# Editing a nanobody against a Kutzneria ClpS domain protein

Target, an adaptor protein ClpS core domain-containing protein from Kutzneria (possibly one domain of it): MTAFRVVAYNDLHSEDAVVADVLNRVCGLPLADAVALTRQINLAGQATVGLAETRADAEVIAARMIGFGLRPVIERNTP

Starting nanobody (VHH): DVQLVESGGGLVQPGGSLRLSCAASGFTSSTYSMGWFRQAPGKEREFIGAINGGVSFKYYAISERGRFTISRDNSKNTLYLQMNSLRPEDTAVYYCAAADRSTYPISLEKAVDYWGQGTLVTVSS

The site on the target includes strand residues V6 and T48 to A52, the loop from G28 to P30, and helix residues such as C27, D33, D57 and I61. The nanobody meets it with CDR2, CDR3 and part of its framework. Numbering is sequential along each chain and follows no antibody scheme.

All structures and binding effects here are inferred by computation, not observed in experiments. Each design edits the best design so far and is compared with it.

## Design 1

Q: Binder F57, in CDR2, rests against target V6, C27, V49, G50, L51 and I61. What does F57I do to the predicted strength of the complex?

A: It weakens it greatly, leaving no reliable pose. A shorter, branched side chain probably cannot fill this largely hydrophobic patch as the ring does. The starting design stays.

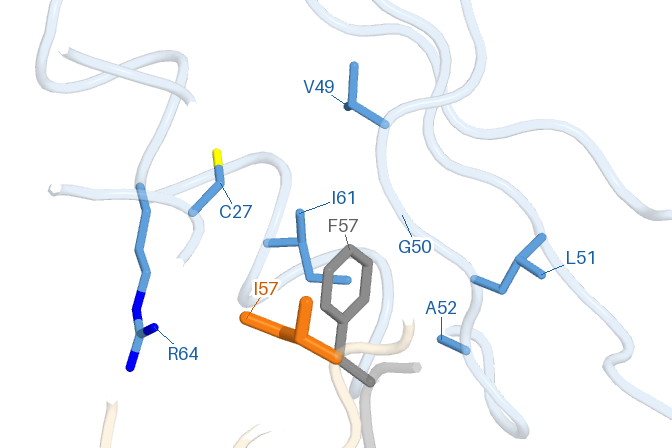
F57I near target C27, V49, L51 and I61, with the old side chain gray, the new one orange and target residues blue. The close-ups each come from a single predicted structure, whose polar contacts are dashed; the discussion ignores those that don't recur across predictions.

## Design 2

Q: Binder S56 touches target E53, and its backbone hydrogen-bonds to target D57. Is the S56N variant likely to gain or lose affinity?

A: It is predicted to gain affinity, and S56N is carried forward. N56 only grazes target L51, A52, E53 and D57, so the contacts do not explain the gain.

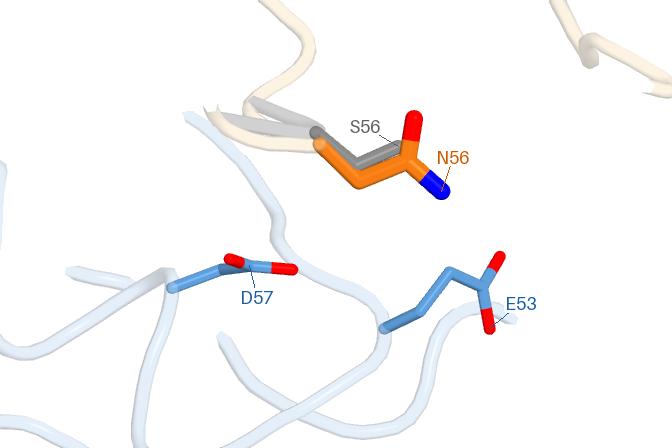
S56N beside target E53 and D57.

## Design 3

Q: Binder V55 lies against target D57, V60 and I61, while binder N56 grazes target L51 to E53 and D57. Would V55D+N56H be a predicted gain or loss for binding?

A: A large loss, with no dependable pose. Aspartate may be repelled by target D57 and poorly suited to its nonpolar neighbours, though the histidine could also be responsible.

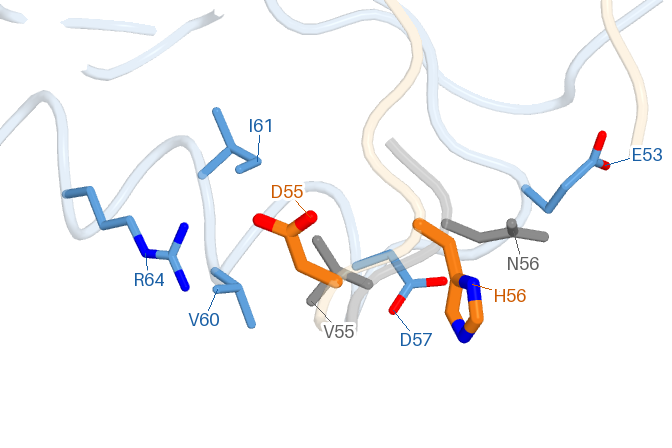
V55D+N56H overlaid on the earlier pose, near target E53, D57, V60 and I61.

## Design 4

Q: Binder N56 has only light contact with target L51 to E53 and D57. Characterise the predicted binding outcome of N56G.

A: Severely impaired binding, and the nanobody cannot be placed with confidence. Glycine may make CDR2 too flexible to hold the neighbouring side chains in position.

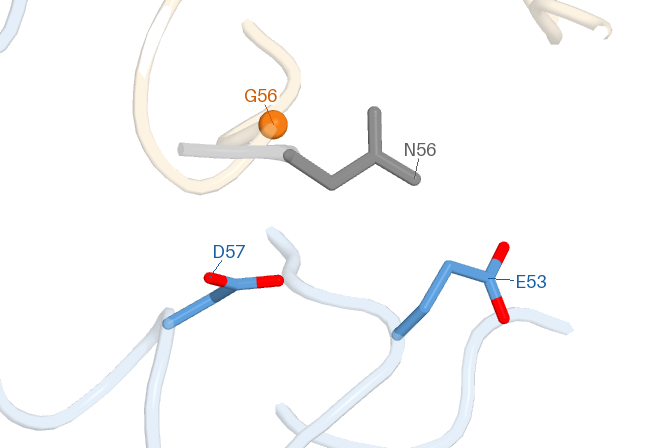
N56G overlaid on the earlier pose, near target E53 and D57.

## Design 5

Q: Binder Y59 touches target G28 and L29, and binder P105, in CDR3, touches target R25 and G28. What does Y59F+P105A do to the modelled strength of the complex?

A: It weakens it sharply, and no reliable pose emerges. Losing the tyrosine hydroxyl, the rigid proline ring or both may unsettle the fit against this target loop.

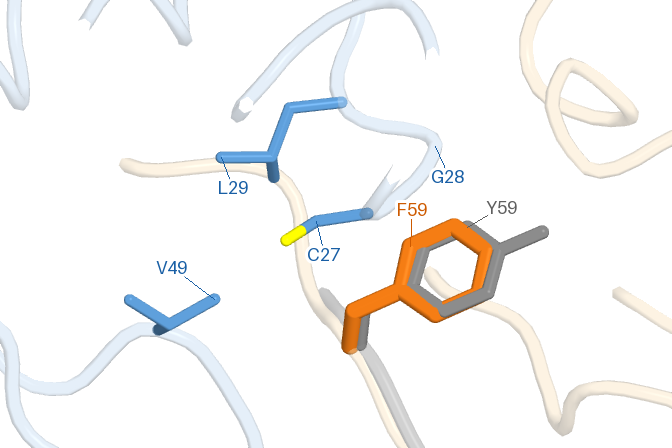
Y59F beside target C27, G28, L29 and V49.

## Design 6

Q: Binder S107, in CDR3, hydrogen-bonds to the backbone of target G28 and rests on target P30. Assess whether S107G is likely to gain or lose affinity.

A: It is expected to lose affinity. G107 hardly reaches P30, and binder I62 loses its backbone hydrogen bond to target D33. Binder Y59 gains a hydrogen bond to the G28 backbone, which apparently does not make up for the missing serine hydroxyl.

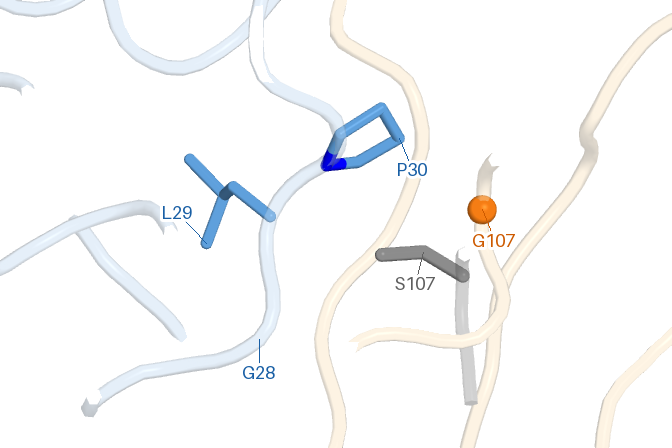
S107G beside target G28, L29 and P30.

## Design 7

Q: Binder N56 skims target L51 to E53 and D57, and binder Y59 covers target G28 and L29. Would N56G+Y59L be a computed gain or loss for binding?

A: A large loss, without a trustworthy pose. N56G is already very damaging alone, so this says little about leucine at position 59.

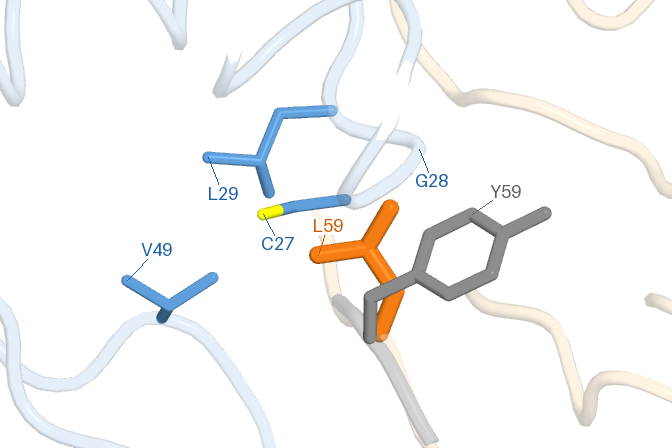
Y59L overlaid on the earlier pose, near target C27, G28 and L29.

## Design 8

Q: Binder N56 sits at the edge of target L51, A52, E53 and D57. How is binding expected to fare with N56L?

A: It is impaired. L56 still brushes target L51, A52 and D57, but binder F57 loses contact with target V49. Leucine is close to asparagine in size, so the polar amide may help set the local loop shape.

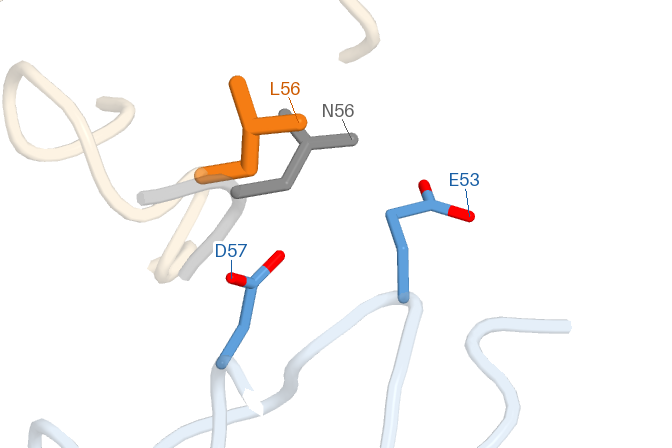
N56L beside target E53 and D57.

## Design 9

Q: Binder F57 nestles among target V6, V49, G50, L51 and I61. What does F57Y do to the predicted strength of the complex?

A: It weakens it greatly, and the pose becomes uncertain. The added hydroxyl probably points into nonpolar surroundings, where it would shed water without finding a hydrogen-bond partner.

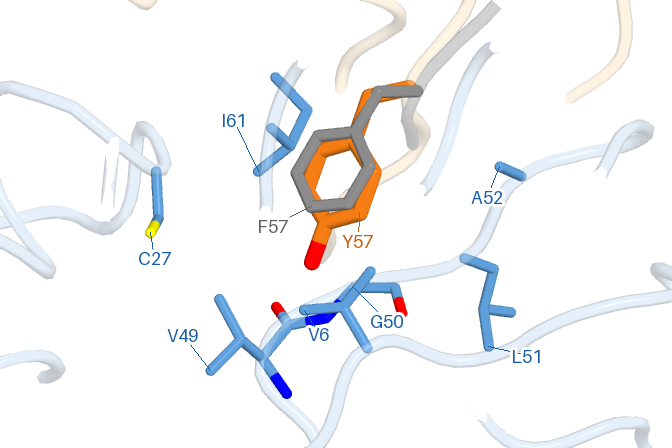
F57Y overlaid on the earlier pose, near target V6, V49, L51 and I61.

## Design 10

Q: Binder P105 touches target R25 and G28, while binder S107 bonds to the G28 backbone and touches target P30. Is P105N+S107L likely to gain or lose affinity?

A: It is predicted to lose a great deal, with no reliable pose. Removing both the proline's constraint and the serine's hydroxyl may detach CDR3, though this pair cannot apportion the loss.

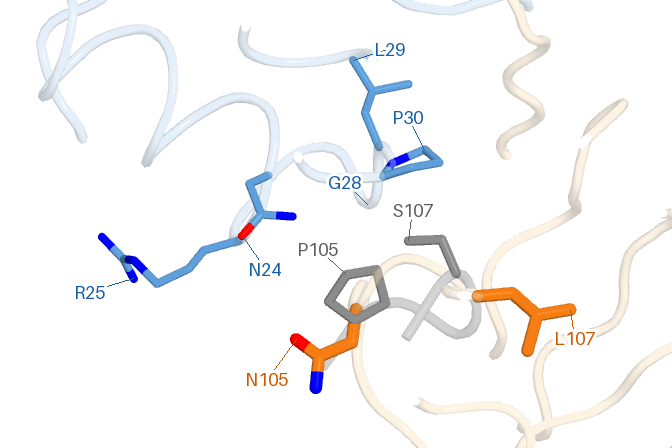
P105N+S107L beside target R25, G28 and P30.

## Design 11

Q: Binder S107 lies against target P30 with its hydroxyl bonded to target G28. Would S107L alone be a predicted gain or loss for binding?

A: A large loss, again without a dependable pose, so this edit is damaging even with binder P105 intact. Leucine's side chain cannot hydrogen-bond and probably crowds the target loop.

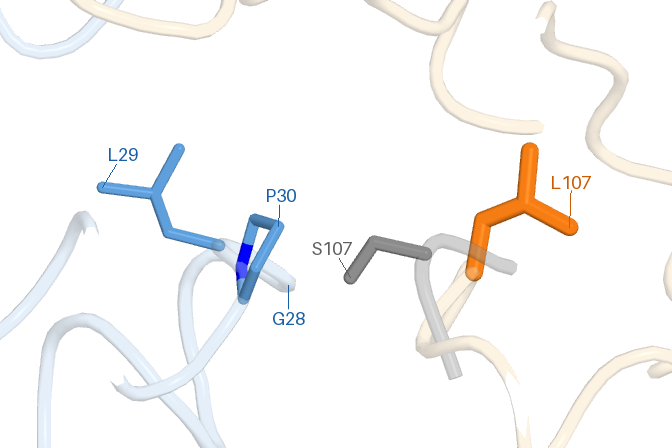
S107L beside target G28, L29 and P30.

## Design 12

Q: Binder P105 meets target R25 and G28, whereas binder I106 has no lasting target contact. Characterise the modelled binding outcome of P105A+I106V.

A: Impaired binding. Neither new residue keeps in touch with the target. Lost proline packing is a plausible cause, but I106V could also alter the support within CDR3.

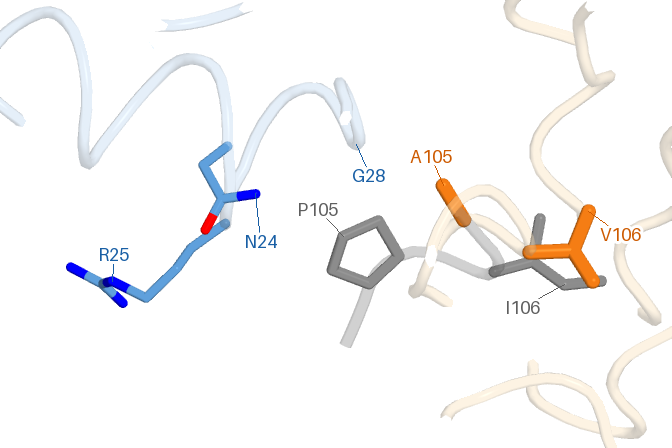
P105A+I106V beside target N24, R25 and G28.

## Design 13

Q: Binder N52, in CDR2, makes no consistent contact with the target. What does N52E do to the computed strength of the complex?

A: Nothing notable, and the edit is not kept. E52 forms a salt bridge with target R64, but the cost of stripping water from both charges may cancel the benefit.

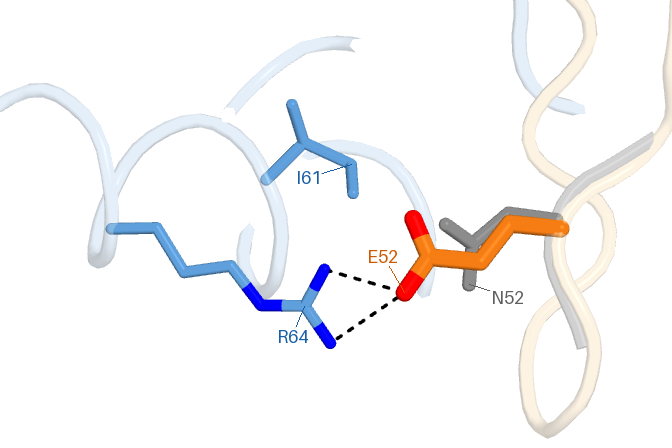
N52E beside target I61 and R64.

## Design 14

Q: Binder S107 engages the target loop through the G28 backbone and P30. Assess whether S107R is likely to gain or lose affinity.

A: It is expected to lose heavily, and no convincing pose remains. Arginine can donate hydrogen bonds, but is probably too long to do so from where serine sits.

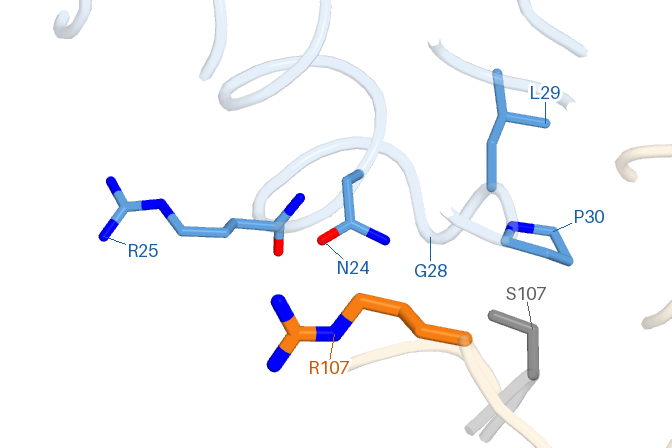
S107R beside target R25, G28 and P30.

## Design 15

Q: Binder F57 contacts target V6, V49, G50, L51 and I61. Would F57W be a predicted gain or loss for binding?

A: A gain, and F57W joins S56N in the best design so far. W57 keeps those contacts, reaches target C27 and hydrogen-bonds to its backbone. The indole seems to supply the broad surface that isoleucine lacks, with a donor better placed than tyrosine's hydroxyl.

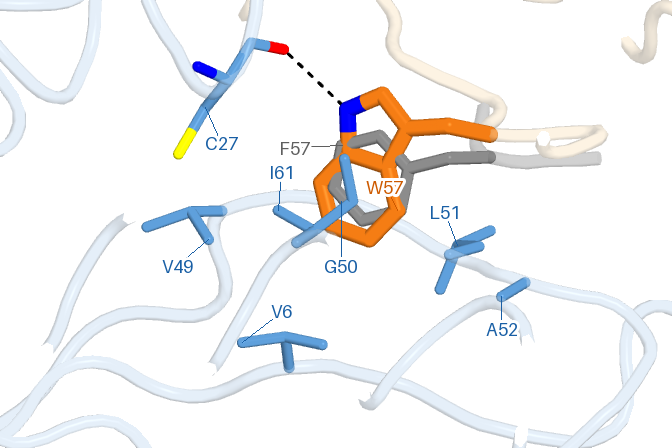
F57W beside target V6, C27, V49, L51 and I61.

## Design 16

Q: Binder W57 fills the hydrophobic patch and bonds to target C27. Binder K58 hydrogen-bonds to target T2 and lies against target L51, pairing with it backbone to backbone. Characterise the predicted binding outcome of W57Q+K58V.

A: Severely impaired binding, with no reliable pose. Glutamine gives up the aromatic surface, and valine cannot replace lysine's polar tip. Either change could account for the loss.

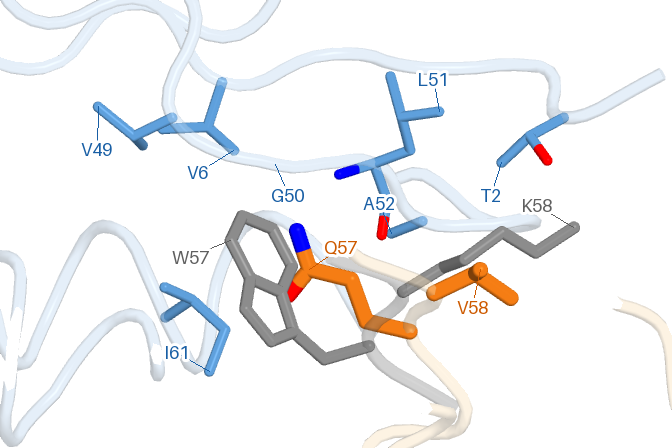
W57Q+K58V overlaid on the earlier pose, near target T2, V6, L51 and I61.

## Design 17

Q: Binder S29, in CDR1, has no persistent target contact, and binder Y59 touches target G28. What does S29F+Y59F do to the modelled strength of the complex?

A: It strengthens it greatly, and both edits are carried forward. F59 rests on target G28 and L29, while F29 makes no lasting contact. So small a change in contacts hardly explains the gain, and neither edit is tested alone. Y59F also appears in the much poorer design 5, so its partner edit or the surrounding sequence seems to matter.

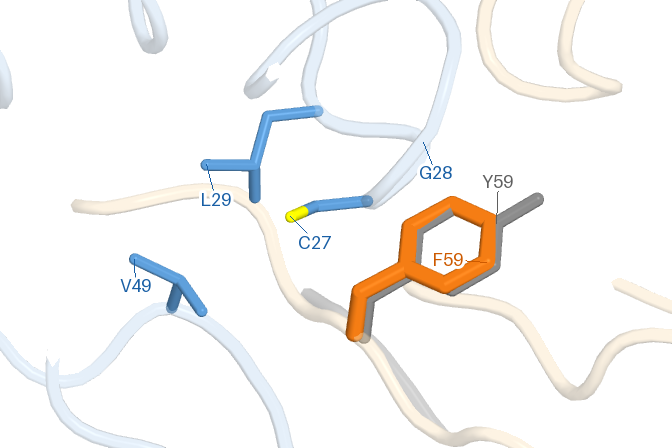
Y59F beside target C27, G28, L29 and V49.

## Design 18

Q: Binder K58 hydrogen-bonds to target T2 and L51 and forms a salt bridge with target E53. Binder F59 covers target G28 and L29. Is K58S+F59D likely to gain or lose affinity?

A: It is predicted to lose a great deal, leaving no trustworthy pose. Serine cannot form the salt bridge, and aspartate puts a charge where a ring lay. Both may contribute.

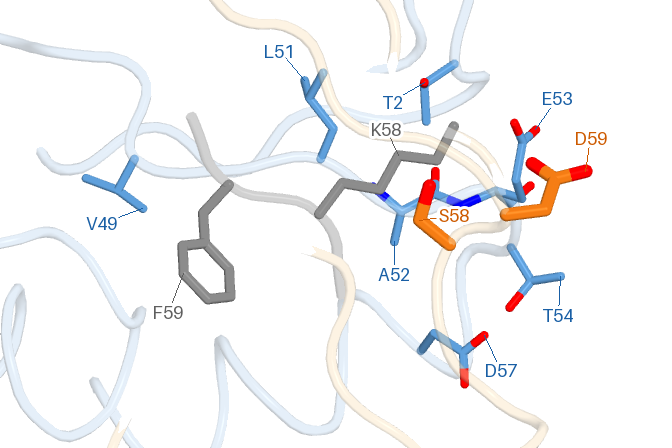
K58S+F59D overlaid on the earlier pose, near target T2, V49, L51 and E53.

## Design 19

Q: Binder N56 now brushes target L51, A52 and D57. Would N56S, restoring the starting residue, be a predicted gain or loss for binding?

A: A large loss, so N56 stays. S56 grazes the same residues plus target E53, and the contacts offer no explanation. As with glycine and leucine, an effect on CDR2 shape is possible.

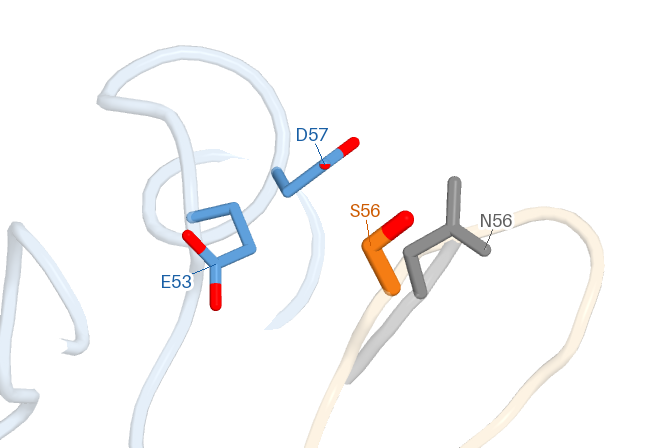
N56S beside target E53 and D57.

## What this target wants from a binder

The best design overall is design 17, which carries S29F+S56N+F57W+Y59F. It is predicted to bind far better than the start, and its interface is modelled with confidence.

Final sequence: DVQLVESGGGLVQPGGSLRLSCAASGFTFSTYSMGWFRQAPGKEREFIGAINGGVNWKFYAISERGRFTISRDNSKNTLYLQMNSLRPEDTAVYYCAAADRSTYPISLEKAVDYWGQGTLVTVSS

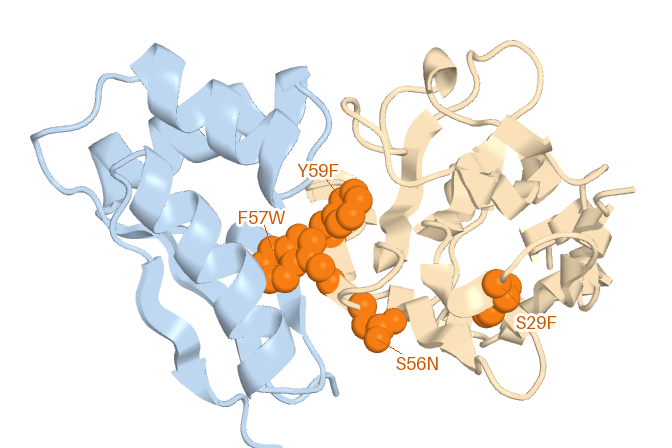
The whole final complex, with the target pale blue, the binder pale orange and side chains that differ from the start as orange spheres.

The predictions favor an interface centred on CDR2. Binder position 57 does best with tryptophan, which covers the patch around target V6, V49, L51 and I61 and bonds to the backbone of target C27. Position 56 does best with asparagine, despite its light contacts. Around them, the best design has nonpolar V55 against the target helix, positive K58 by target T2 and E53, and aromatic F59 over target G28 and L29. These three positions are edited only in pairs, as is binder position 29, so their individual preferences are less certain.

In CDR3, the predictions favor a small hydrogen-bond donor, serine, at 107 against target G28 and P30, and probably proline at 105. Binder framework residues F47, I62 and R65 complete the interface at target P30, D33 and T48 respectively, though no edit tests them.

The predictions disfavor isoleucine or tyrosine at binder position 57, glycine, leucine or serine at 56, and both bulky side chains and glycine at 107. Aspartate at 55 or 59 also looks unpromising, although only paired edits suggest so.